Designing a minibinder against a Porphyromonas DUF4298 protein

The site on this DUF4298 domain-containing protein from Porphyromonas poses a problem of mixed chemistry. Along its helices, leucines and aromatic rings lie among many acidic side chains and a few basic ones, so a binder must cover greasy surface while accommodating the charges beside it.

The target sequence: MDAKTRERVERIRAMEECLVRCVEATAQLSAACKQWREALEDSRILEEYYHGGDWMEDYEADERGELPDDLLRGVLSEDAVYDYISDRQELAKELLRTALAALES

The starting design, a 92-residue helical minibinder: STKKEQKDEKKQEIKELVRELKGVAEEIREVALKLIELAAELQAAGGEGRAEIKEEMAEYKAELDELFAEDDELMKELGVVTKQLMALVRSS

The two are predicted to dock like this:
Amino acid sequence: MDAKTRERVERIRAMEECLVRCVEATAQLSAACKQWREALEDSRILEEYYHGGDWMEDYEADERGELPDDLLRGVLSEDAVYDYISDRQELAKELLRTALAALES
Amino acid sequence: STKKEQKDEKKQEIKELVRELKGVAEEIREVALKLIELAAELQAAGGEGRAEIKEEMAEYKAELDELFAEDDELMKELGVVTKQLMALVRSS
């Protein structure tokens, strides 16, 4: 195999690896986006609970000792819902920037 | 002012911040959709007109950056006000 053909083969191998990585990344993001879209209804319900007044009422009840000791109530911790919403906002903005970069390339 | 008045004031601040966040989200949506349209126009444009489309896209990207920063600030304010309300609840 002459030098020109060897150089062509090496280029093709590099581009094949590049294509495989791009296809795999796209498939993984597509699957994750489906899961995230499905979770957005739970996210909306949780946010309505947090901002609509019920979260604070339940927080007050917990502070008064009215809730069973064995209740799983991490949702009433000071930061849990806020941290999730903050993380969701940050990821949404990062995804928008990434999508725009992809559309422009 | 009373503790009840202070709690009511914080609850009202939270409602106002949530309303502002929703408004920013709608503006982000509008700007993002415009950028998507411009990106499609850029791909369809030959050599002519691309510079003008890129310039318009840059203006909307700057607006998007400002809206993202406003969202960041409102989220921080919401966190602060919520913790202030929790402190009032604990002291009641």

None of these binders has been made or assayed; structures and outcomes alike are computed.

1. The swaps are L35->A, where the binder's first helix rests on target L100, and K61->R, where its second helix forms a salt bridge with target E104. Per the model, binding moves neither up nor down, so the starting design stays. A35 still touches L100, R61 keeps the bridge, and binder A39 and L42 meet target L103 and E104, respectively. Closer packing nearby may make up for the smaller side chain.

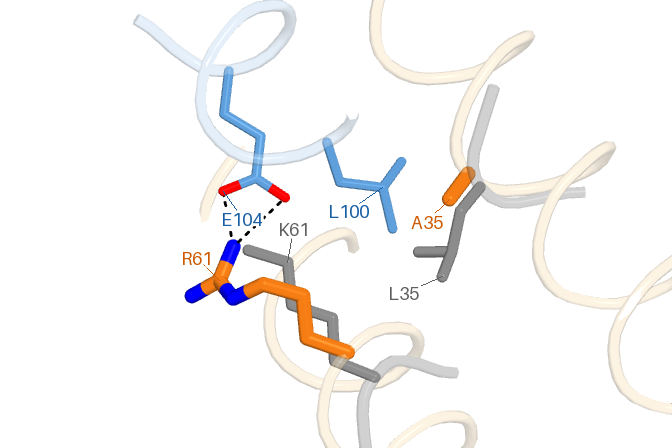
L35->A and K61->R beside target L100 and E104, with old side chains gray, new ones orange and target residues blue. Here and below, any dashes link polar atoms that lie close in one sampled model; the text goes by what most predictions agree on, which may be fewer bonds.

2. K61->L replaces the lysine paired with target E104, and M86->V replaces a second-helix methionine lying against target W55, Y59 and E78. The predicted effect is weaker binding. V86 keeps those neighbors, but L61 only grazes target L100 and E104, and binder K83 loses its bridge to target D79. The missing charge pairs are a plausible cause, though neither swap is tested alone.

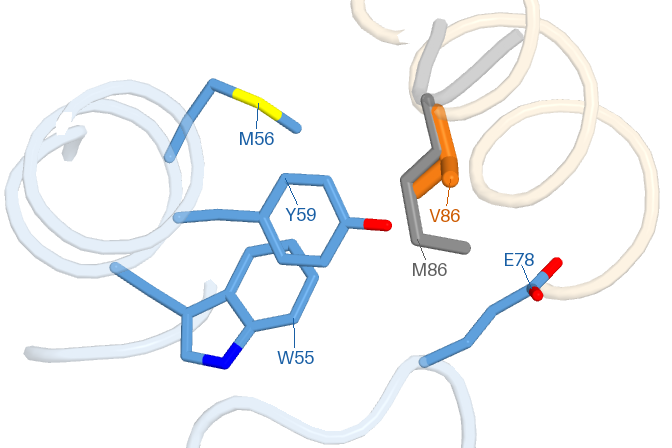
M86->V among target W55, M56, Y59 and E78.

3. L35->F and I36->V change adjacent first-helix residues that sit on target L100 and L103, respectively. Set against the starting design, this variant is predicted to be a far weaker binder. It cannot be placed reliably on the target, so there are no contacts to explain the loss. Adding a ring while trimming its neighbor might spoil the fit between helices.

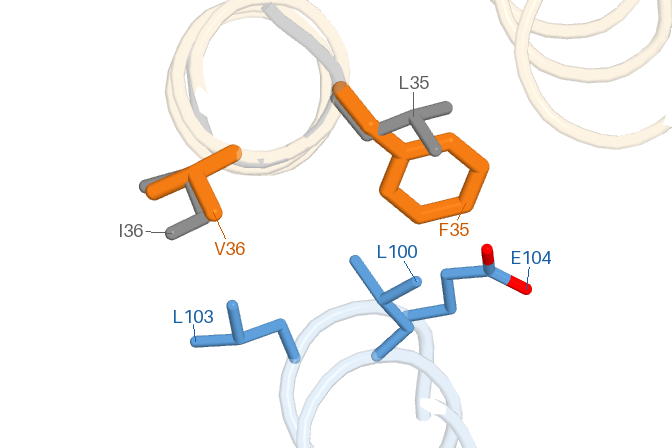
L35->F and I36->V, laid onto the earlier design's pose, near target L100, L103 and E104.

4. On the second helix, D65->E lengthens the acid paired with target R97, and T82->R replaces a threonine that hardly reaches target Y50. Modelled binding moves upward, and this becomes the best design so far, with both swaps carried forward. E65 keeps the bridge, while R82 lies against Y50 and hydrogen-bonds to it. Arginine's reach may outweigh the contacts lost between binder L78 and target H51 and between binder R90 and target Y59, although E65 could also contribute.

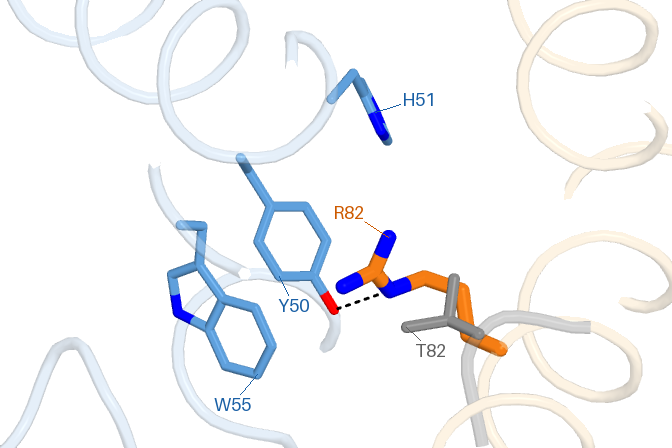
T82->R beside target Y50, H51 and W55.

5. Midway along the second helix come D71->H and M75->T. The aspartate hydrogen-bonds to target Q89 and pairs with K93; the methionine spreads across target Y82, I85, S86 and Q89, its backbone bonding to Y82. The predicted effect is much weaker binding. No dependable bound arrangement emerges, so it is only an inference that giving up both a charge pair and a long nonpolar side chain undermines the center of the interface.

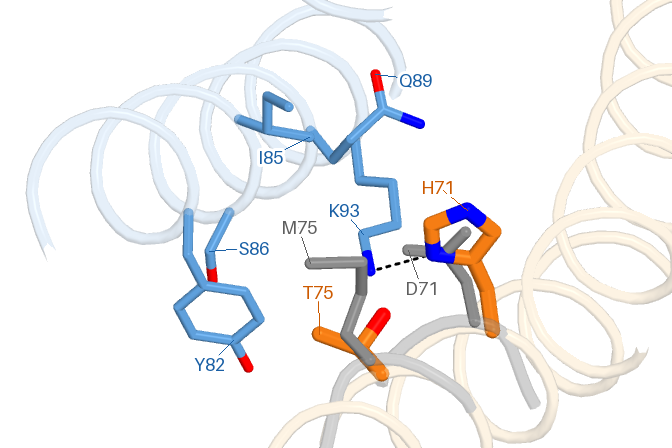
D71->H and M75->T with target Y82, I85, S86, Q89 and K93.

6. A39->M enlarges a first-helix alanine touching target L103, and E65->Y replaces the partner of target R97. Against the best design so far, the variant is computed to be a weaker binder. M39 reaches target L100 as well as L103, but Y65 merely leans on R97, and binder M57 leaves target E104. The lost salt bridge may be responsible, or the methionine may nudge the helices apart.

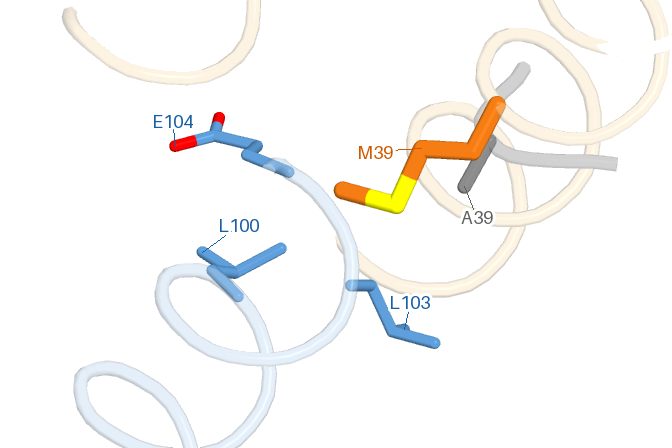
A39->M near target L100, L103 and E104.

7. L21->M changes a first-helix residue with no lasting target contact, while D72->T changes a second-helix acid that pairs with target K93 and lies near target E90. Per the model, binding rises, and both swaps pass into the new best design so far. T72 hydrogen-bonds to both E90 and K93. A neutral hydroxyl can donate and accept, so it probably suits a spot between opposite charges better than a carboxylate does. M21 stays off the target, though an indirect contribution is possible.

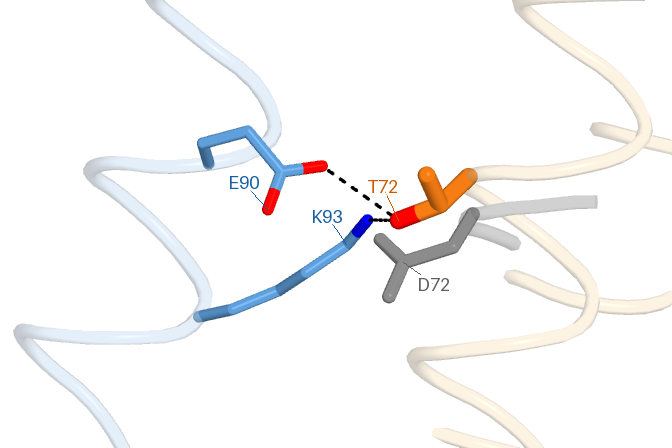
D72->T beside target E90 and K93.

8. F68->Y adds a hydroxyl to the second-helix ring nestled among target K93, L96 and R97, and K76->E reverses a charge that brushes target Y82. The predicted effect is that binding weakens. Y68 keeps K93 and R97 but loses L96, while E76 remains marginal. The hydroxyl may be unwelcome in this greasy niche, although another acid facing an acidic target could also cost something.

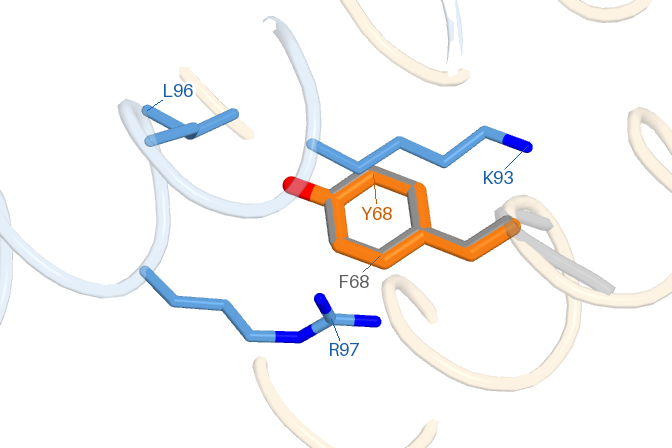
F68->Y among target K93, L96 and R97.

9. On the first helix, E20->Q neutralizes a residue with no regular target partner, and I36->L rearranges the branching of a side chain resting on target L103. The variant is modelled as a roughly equivalent binder, and the best design so far stands. Q20 makes no steady contact and L36 only skims L103, which suggests that this contact can loosen at little cost.

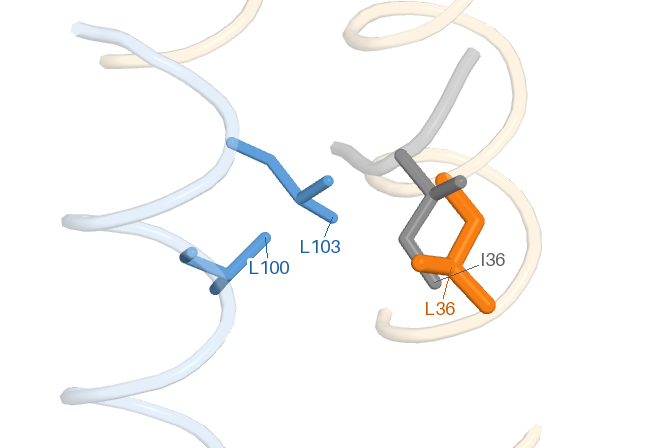
I36->L beside target L100 and L103.

10. E30->Q alters a first-helix residue outside the interface, and F68->L replaces the ring held by target K93, L96 and R97. Computed binding falls steeply relative to the best design so far. L68 keeps its packing and backbone hydrogen bond with K93 but misses L96 and R97, even as binder L64 meets L96. Since Q30 remains uninvolved, the likelier explanation is that leucine lacks the ring's reach and flat face.

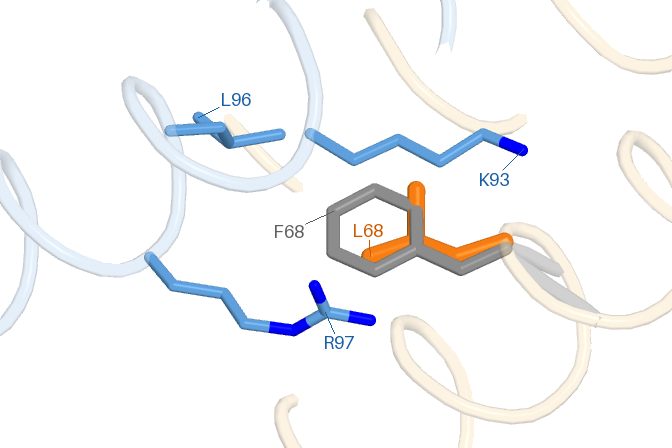
F68->L with target K93, L96 and R97.

11. D71->Q replaces the acid that bonds to target Q89 and K93 and sits close to E90; R82->I replaces the arginine bonded to the side chain and backbone of target Y50. The computed result is weaker binding. Q71 still rests on K93 and I82 on Y50, but their polar bonds are gone. Packing alone seems a poor substitute, even with the repulsion from E90 relieved and binder K83 bridging to target D79.

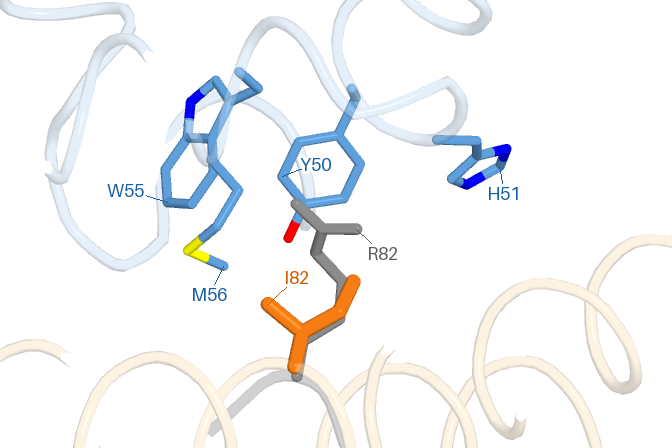
R82->I near target Y50, H51, W55 and M56.

12. Q43->W replaces a first-helix glutamine bonded to the backbone of target E104 and S105, and M86->Y replaces the methionine against target W55, Y59 and E78. This variant is predicted to bind about as well as the best design so far and is not kept. W43 loses touch with the target, whereas Y86 adds a hydrogen bond to target Y50 and packing against M56. Binder R90 gives up its hydrogen bond to target Y59. Gains and losses may simply cancel.

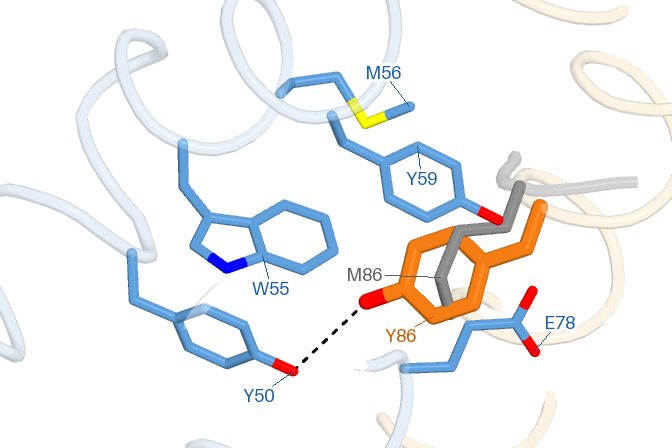
M86->Y among target Y50, W55, M56, Y59 and E78.

13. I36->V shortens the side chain on target L103, and F68->P replaces the ring lying across target K93, L96 and R97. Per the model, binding drops sharply. V36 no longer holds L103, P68 retains only K93, and binder E65 loses its bridge to R97. Proline may distort the helix, but the earlier result with leucine suggests that losing the ring could account for much of the damage.

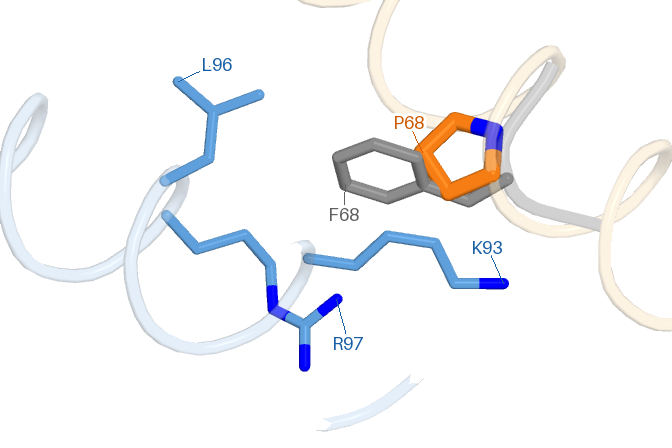
F68->P beside target K93, L96 and R97.

14. This round combines L35->F, at the contact with target L100, and V89->G, where the end of the second helix meets target Y59 and E60. The predicted effect is far weaker binding. F35 touches target L100 and E104, binder M57 loses E104, and G89 scarcely reaches E60. The ring may crowd its neighbors, while glycine both removes packing and tends to fray helices, so either could be at fault.

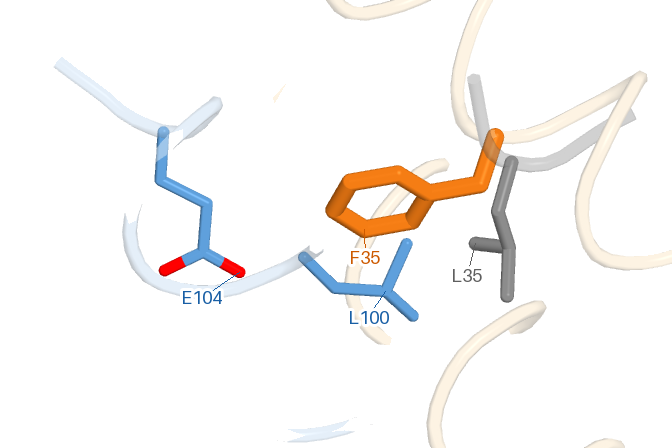
L35->F beside target L100 and E104.

15. V18->N and L35->Q put amides at first-helix positions that lie against target H51 and L100, respectively. Set against the best design so far, the variant is computed to be a much weaker binder. Both contacts persist and N18 even hydrogen-bonds to H51, though binder R82 loses its bond to the backbone of target Y50. The contacts hardly explain so large a loss; the cost of stripping water from polar groups might.

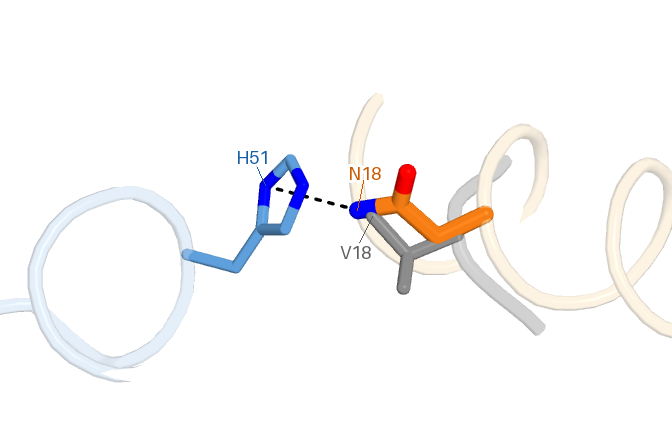
V18->N next to target H51.

16. L35->F, again at the contact with target L100, comes with G79->R, at a second-helix glycine just within reach of target Y82. Modelled binding moves far downward. Yet F35 touches target L100 and E104, and binder R79 pairs with target D79 while resting on Y82, so the contacts give no obvious reason. Every variant carrying F35 fares far worse, which points to excess bulk there, although that swap never appears alone.

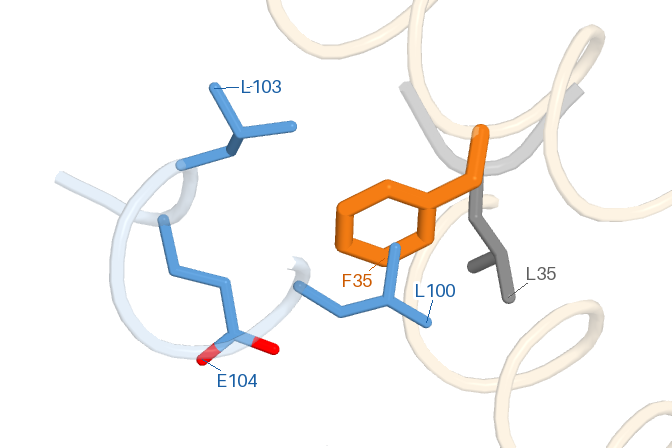
L35->F with target L100, L103 and E104.

The overall best is the design from round 7, carrying L21->M, D65->E, D72->T and T82->R. It is predicted to bind far better than the start, and its interface is modelled with confidence.

Its sequence: STKKEQKDEKKQEIKELVREMKGVAEEIREVALKLIELAAELQAAGGEGRAEIKEEMAEYKAELEELFAEDTELMKELGVVRKQLMALVRSS

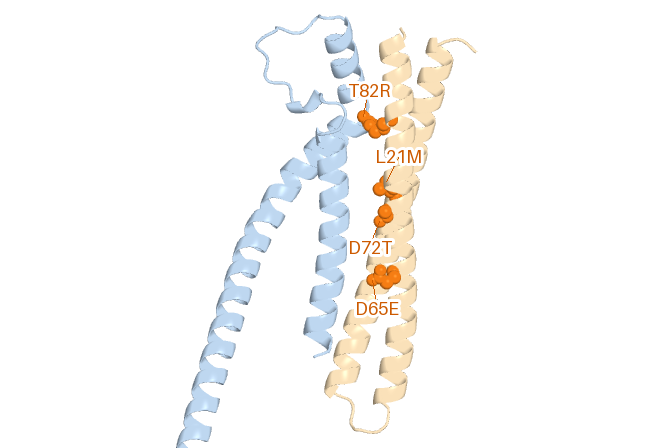
The final complex, with the target pale blue, the binder pale orange and side chains that differ from the start as orange spheres.

The predictions favor a binder whose second helix carries most of the interface, though the paired swaps make each assignment an inference. The clearest preference is for phenylalanine at binder position 68, spanning target K93, L96 and R97; variants with tyrosine, leucine or proline all lose ground. Around it, the favored pattern is acids at 65 and 71 for target R97 and K93, a neutral hydroxyl at 72 between target E90 and K93, and a long nonpolar side chain at 75. Farther out, it is a positive charge at 61 for target E104 and an arginine at 82 to bond with target Y50.

At the flanks, the predictions favor modest nonpolar side chains at binder positions 18, 35, 36 and 89, with some latitude for alanine at 35, leucine at 36 and tyrosine at 86. They argue against a ring at 35, amides at 18 and 35 together, proline or glycine in place of helical packing residues, and trading salt bridges for mere contact.